# Fitting an antibody to a helix and its flanking loops

How does one binding surface accommodate nonpolar side chains, charged groups and exposed backbone all at once? That is the problem posed by this site on a GIY-YIG nuclease family protein from Bradyrhizobium, where a largely hydrophobic helical stretch lies among charged residues and loops from both ends of the chain.

The target sequence: MTIQNPKPSDGKRIHGVYWLHLPEHTDPFTQGYVGITHRKSRQKEHRDSRRIPSGFIFTVLAENLTRFEAATMEWEHRKERNIGWNTKKGGGKFIRALMASGASPNV

The starting antibody Fv: VH: EVQLLESGGGLVQPGGSLRLSCAASGFTFSKYAMSWVRQAPGKGLEWVSAIDEYGDETYYADSVKGRFTISRDNSKNTLYLQMNSLRAEDTAVYYCARLRLYGDPESYLWGRGTLVTVSS VL: QSVLTQPPSVSAAPGQKVTISCSGSSSNIGLFYVSWYQQLPGTAPKLLIYDTSKRPSGIPDRFSGSKSGTSATLGITGLQTGDEADYYCGTFDYSLESLVFGGGTKLTVL

Every structure and binding verdict here comes from computation, with no experiment behind it. A script picks the swaps, and each variant is compared with the parent, the best design so far. Antibody residues carry HC or LC for heavy or light chain, and unprefixed residues are the target's. Numbering runs sequentially along each chain.

## The helix and its charged flank

What does LC E97H do in CDR-L3, where the glutamate hydrogen-bonds to N5 and rests against F94? The calculation strongly disfavors it, and no reliable pose emerges. Histidine may lack the reach or charge to engage N5 in the same way.

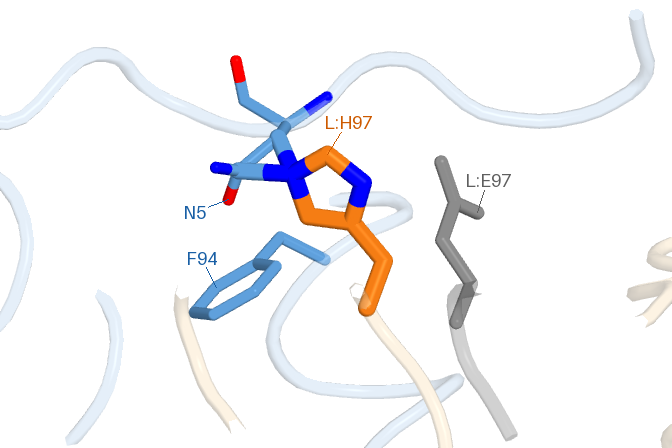
LC E97H beside N5 and F94, with the old side chain in gray, the new one in orange and target residues in blue. Only one of the repeated predictions is pictured each time, with dashes for its possible hydrogen bonds; only those that persist from model to model count as bonds in the text.

In CDR-H2, HC E57 lies against R96 and forms a salt bridge with it. What follows when HC E57D shortens the acid? This variant is favored and becomes the parent. The aspartate touches and pairs with both K89 and R96, so the shorter arm seems to hold its charge where the basic residues can share it.

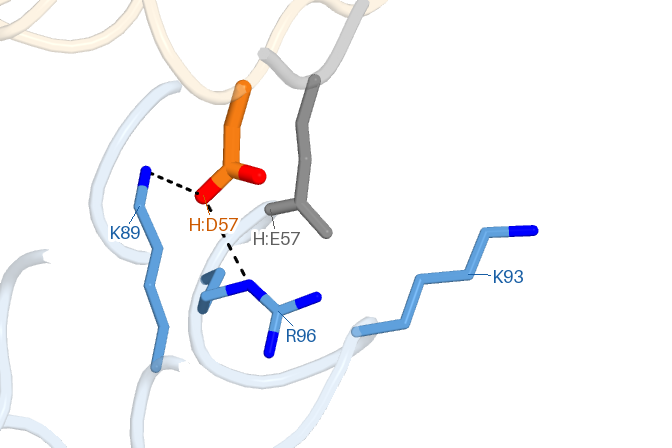
HC E57D with K89, K93 and R96.

HC Y54 leans on K79 and E80, while LC F92 covers F94, A97, L98 and S101 on the helix. How do HC Y54M and LC F92I fare together? The pair is heavily disfavored, leaving no trustworthy model of the complex. Each swap removes an aromatic ring, but this variant cannot apportion the blame.

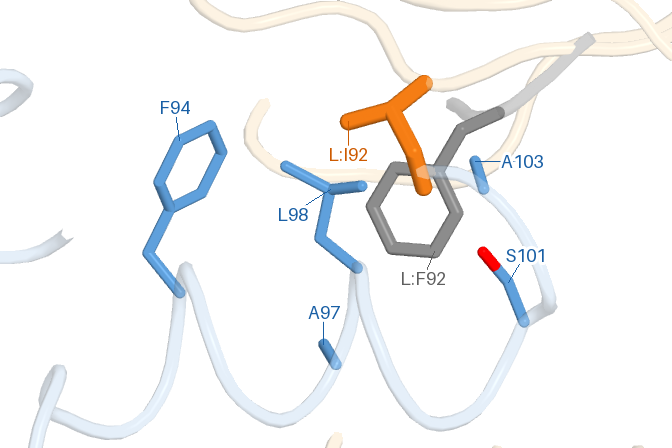
LC F92I facing F94, A97, L98, S101 and A103.

What about HC Y54F alone, which removes just the hydroxyl from the ring beside K79 and E80? It is strongly disfavored, and the antibody cannot be placed with confidence. The hydroxyl appears to matter. This tyrosine hydrogen-bonds to E80 in the starting design, though the parent shows only packing, so the contacts fall short of an explanation.

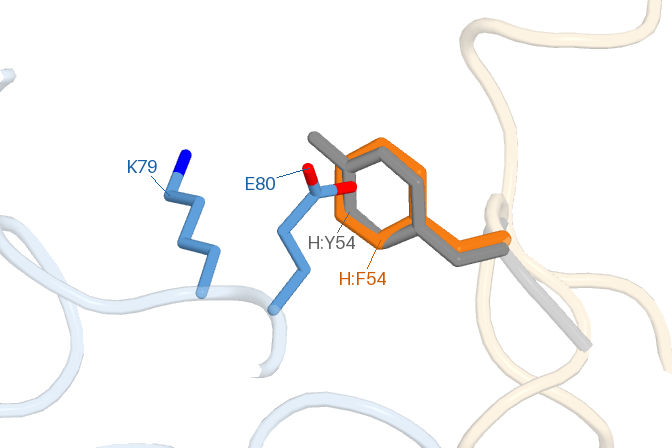
HC Y54F laid onto the parent's pose, near K79 and E80.

## The light chain between helix and loops

In CDR-L1, LC L31 touches P8 and makes a backbone-to-backbone hydrogen bond with N106. How is the polar swap LC L31Q received? The calculation comes down hard against it and settles on no convincing pose. Glutamine has the same backbone, so the likelier loss is leucine's nonpolar fit against the proline.

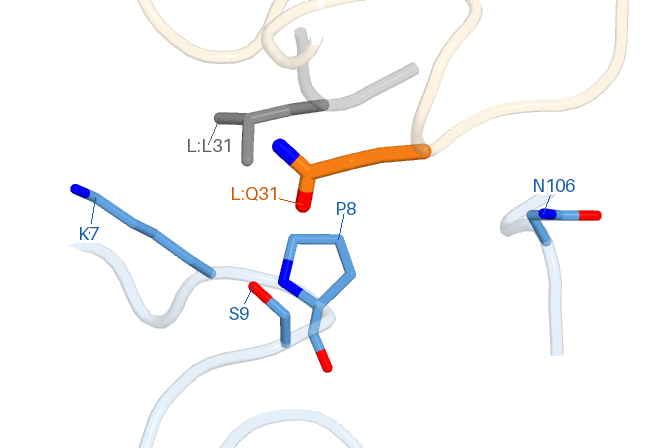
LC L31Q with K7, P8, S9 and N106.

Can another hydrophobic residue, through LC F92M, take over the ring's contacts with F94, A97, L98 and S101? The variant is disfavored by a wide margin, and its placement is uncertain. This face of the helix may need a broad, rigid ring that flexible methionine cannot imitate.

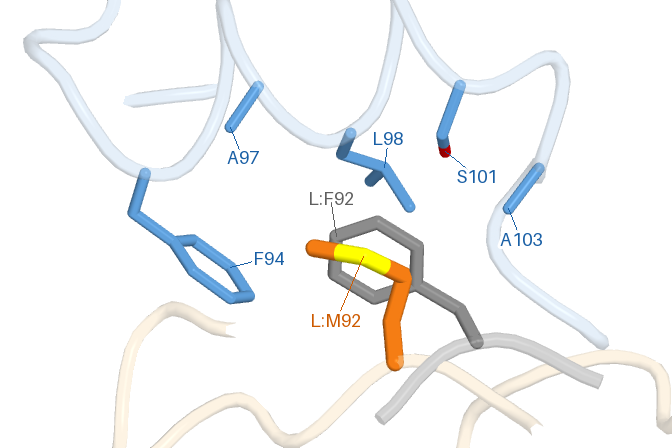
LC F92M against F94, A97, L98, S101 and A103.

LC Y94, in CDR-L3, hydrogen-bonds to the N5 backbone and nestles among N5, K7 and F94. What happens with LC Y94N? It is sharply disfavored, with no dependable pose to inspect. Asparagine can form hydrogen bonds, but is probably too short to span the target's N-terminal loop and helix.

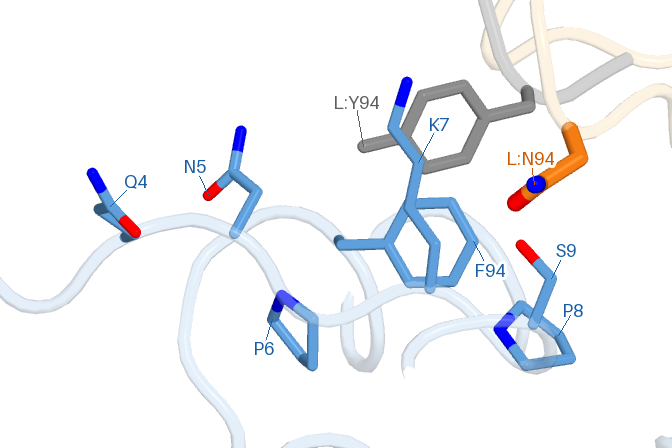
LC Y94N with Q4 through S9, and F94.

## CDR-H2 and the charged patch

What if HC Y54D puts an acid in place of the ring that meets K79 and E80? The calculation strongly disfavors it and yields no clear binding mode. Repulsion from E80 may contribute, but given the phenylalanine result, the position seems to need tyrosine's ring and hydroxyl together.

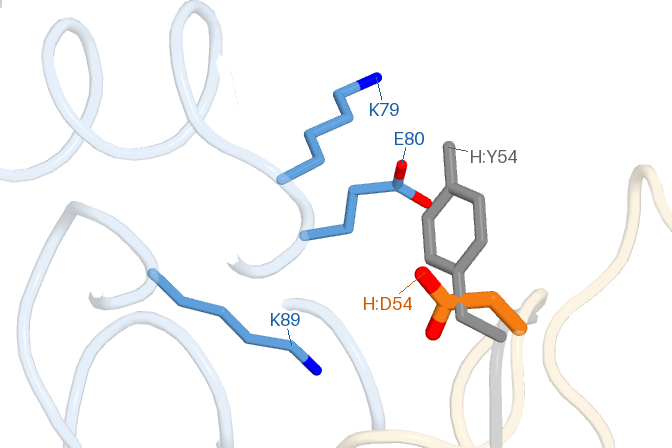
HC Y54D superimposed on the parent's pose, with K79, E80 and K89.

HC Y59 lies along R96, A97 and A100, hydrogen-bonding to the backbone of R96 and A97. Where does HC Y59D leave the design? Far behind: it is heavily disfavored, and its pose is unresolved. A small charged group is presumably poor cover for these helical alanines.

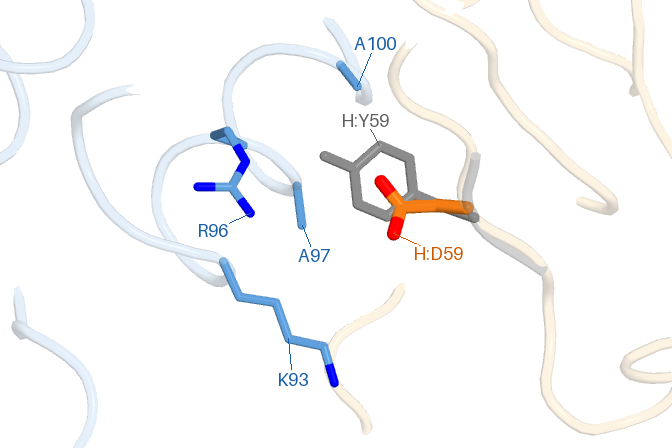
HC Y59D laid onto the parent's pose, beside K93, R96, A97 and A100.

HC D56 rests against K89, so what does a ring do there, as in HC D56Y? This variant is disfavored. The tyrosine touches R81 and K89, HC Y108 gains a hydrogen bond to the G102 backbone, and the backbones of LC G30 and LC L31 gain bonds to N106. These additions do not explain the result; losing a negative charge near basic residues may outweigh them.

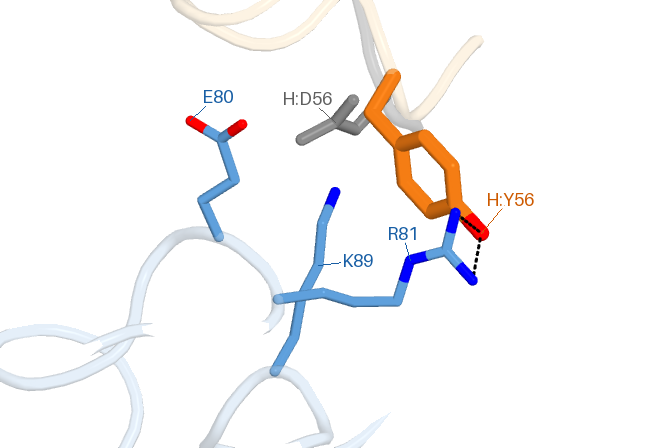
HC D56Y with E80, R81 and K89.

How does HC D56W, at the same spot beside K89, compare with the parent? The calculation disfavors it too. Tryptophan meets R81 but leaves K89. The same light-chain bonds to N106 appear, while HC Y59 loses its bond to the A97 backbone and LC Y33 parts from P105. Both rings' results suggest that a small acid suits this basic neighborhood better.

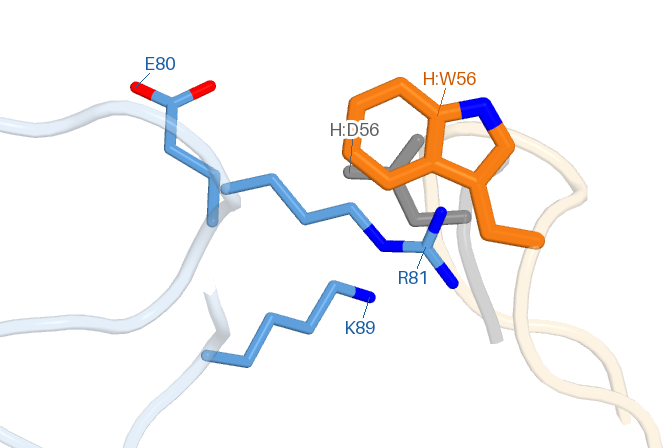
HC D56W with E80, R81 and K89.

## The helix end and the C-terminal tail

In CDR-L1, LC Y33 pairs backbone to backbone with S104 and lies over S104, P105 and N106. What comes of LC Y33E? The calculation favors it, making it the new parent. Glutamate gives up P105, keeps the other contacts and adds a bond from its backbone to N106. The backbones of LC I29 and LC G30 also bond to N106, and HC R100 meets G102. Removing the bulky ring may let the tail settle more closely along the loop.

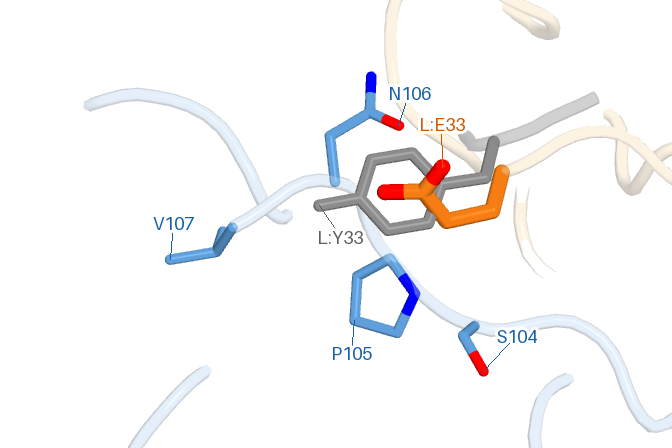
LC Y33E alongside S104, P105, N106 and V107.

HC L99, in CDR-H3, touches S101, and LC I29 reaches N106 through its backbone. What is the effect of HC L99P with LC I29F? The combination is favored, and both swaps carry forward. Each new residue keeps its predecessor's contact, while HC Y59 loses its bond to the A97 backbone, so the contacts do not account for the gain. Loop shape may be involved, but neither swap can take individual credit.

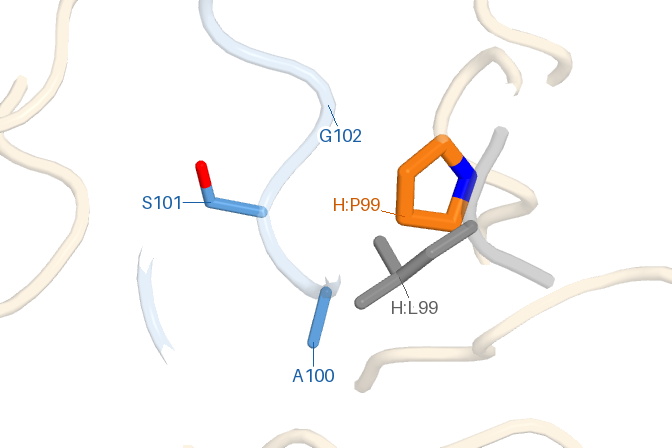
HC L99P near A100, S101 and G102.

Does LC F29L matter, at a position whose backbone bonds to N106? The calculation is essentially indifferent, so the parent keeps phenylalanine. Leucine preserves the bond, and LC F92 picks up A103. A backbone contact plausibly tolerates either hydrophobic side chain.

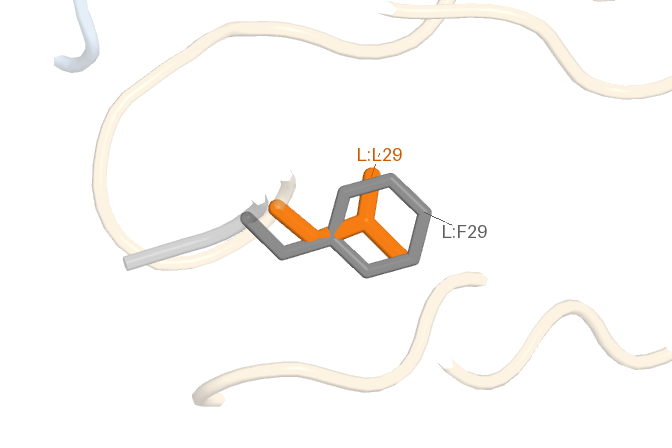
LC F29L, with no target residue near enough to draw.

LC F32 sits against P8, L98 and P105. What does adding a hydroxyl with LC F32Y bring? It is neither favored nor disfavored, and the parent stands. Tyrosine retains P8 and L98, loses P105 and bonds to N106 through its backbone, while HC Y59 regains its bond to the A97 backbone. These small changes may cancel.

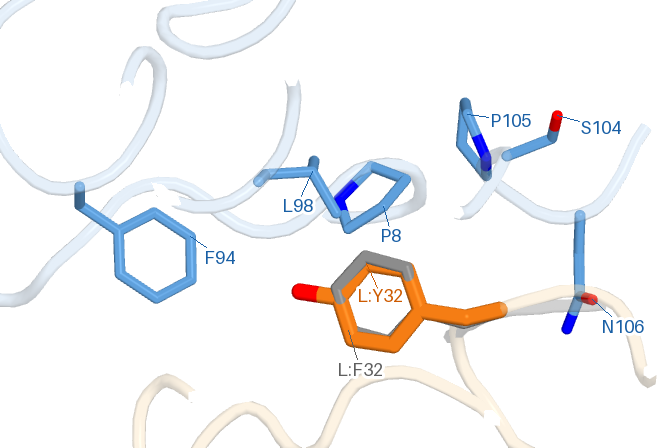
LC F32Y among P8, F94, L98, S104, P105 and N106.

## The helix and the N-terminal loop

In CDR-H2, HC D52 forms a salt bridge with K89, and HC Y59 now touches K93 and A97. How do HC D52L and HC Y59F do as a pair? They come out about level with the parent and are not kept. Leucine trades the salt bridge for contact with R96 and A100, while phenylalanine covers K93, R96, A97 and A100. Extra packing may offset the lost charge pair, though the swaps' effects cannot be separated.

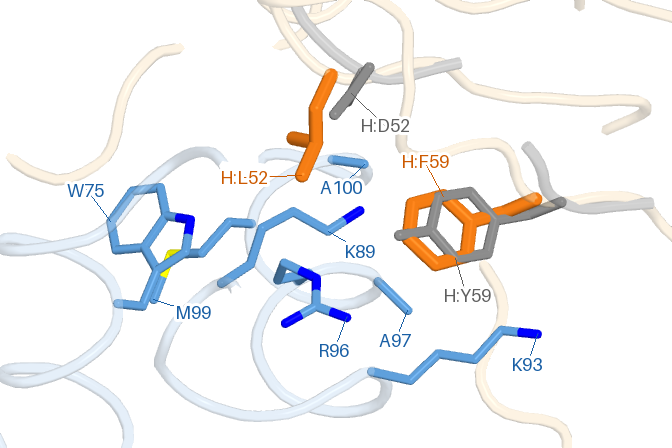
HC D52L and HC Y59F with W75, K89, K93, R96, A97, M99 and A100.

What does LC Y94D do, where the tyrosine bonds to the N5 backbone and touches N5, K7 and F94? It is strongly disfavored by the calculation. Aspartate reaches only F94, losing hold of the N-terminal loop. As with asparagine, a short side chain seems unable to bridge the gap.

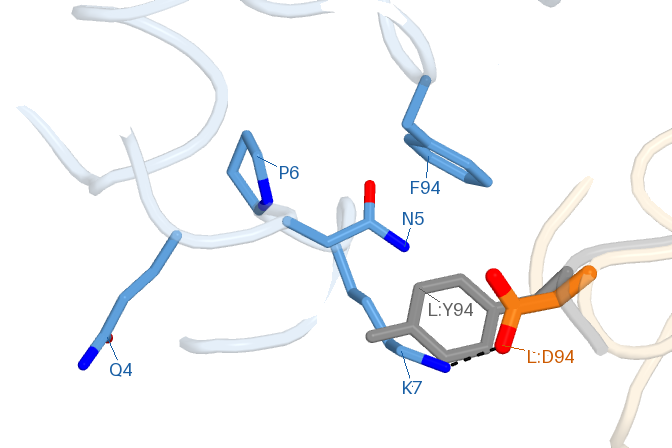
LC Y94D with Q4, N5, P6, K7 and F94.

LC L31 now contacts P8 and S9 alongside its backbone pairing with N106. What happens when LC L31A trims it? The variant is disfavored. The backbone bond survives, but the side-chain contacts vanish, LC F32 leaves P8, and LC Y94 loses N5. Across the interface, HC Y54 gains contact with R81 and K89 and a bond to the R81 backbone. Together with the glutamine result, this suggests that leucine's nonpolar bulk helps seat the N-terminal loop.

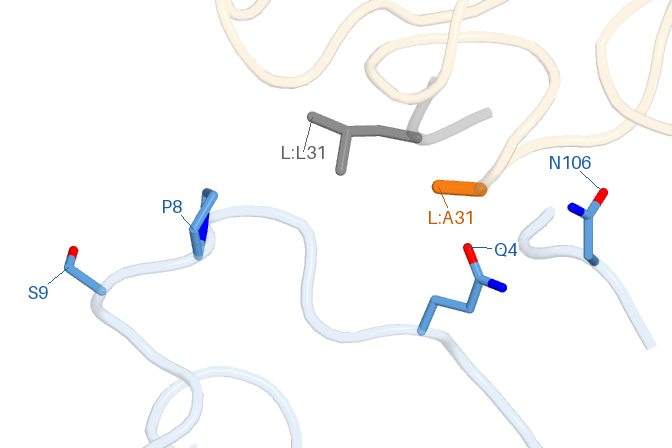
LC L31A with Q4, P8, S9 and N106.

## The whole interface

The best design carries HC E57D, HC L99P, LC I29F and LC Y33E. The calculation strongly favors it over the start, and its predicted interface is moderately confident.

Its sequence: VH: EVQLLESGGGLVQPGGSLRLSCAASGFTFSKYAMSWVRQAPGKGLEWVSAIDEYGDDTYYADSVKGRFTISRDNSKNTLYLQMNSLRAEDTAVYYCARPRLYGDPESYLWGRGTLVTVSS VL: QSVLTQPPSVSAAPGQKVTISCSGSSSNFGLFEVSWYQQLPGTAPKLLIYDTSKRPSGIPDRFSGSKSGTSATLGITGLQTGDEADYYCGTFDYSLESLVFGGGTKLTVL

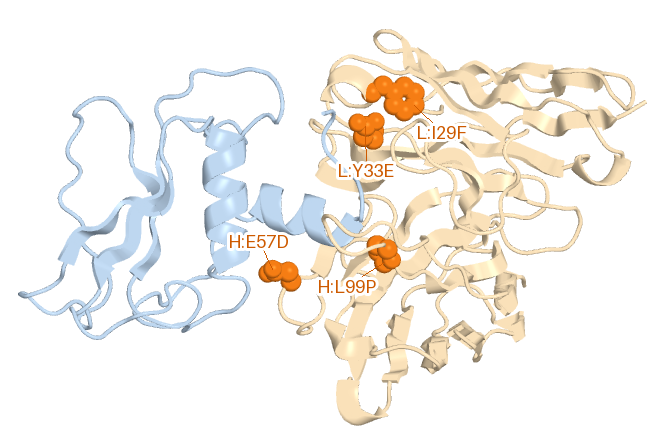
The final complex, with the target in pale blue, the antibody in pale orange and side chains that differ from the start as orange spheres.

The predictions favor aromatic cover for the helix: phenylalanine at LC 92 against F94, A97 and L98, and a ring at HC 59. For the N-terminal loop, they prefer tyrosine at LC 94, glutamate at LC 97 and leucine at LC 31, while LC 32 accepts phenylalanine or tyrosine.

At the charged patch, they favor aspartate at HC 56 beside K89 and at HC 57 between K89 and R96, with tyrosine at HC 54 next to E80. The C-terminal tail is held largely through hydrogen bonds from the CDR-L1 backbone to S104 and N106, with glutamate preferred to tyrosine at LC 33. Proline at HC 99 and phenylalanine at LC 29 are supported as a pair, and leucine does about as well at the latter.

For predicted binding, avoid replacing the tyrosines at HC 54, HC 59 and LC 94 with short polar residues, removing the ring at LC 92, shrinking LC 31 or making it polar, and putting a bulky aromatic at HC 56.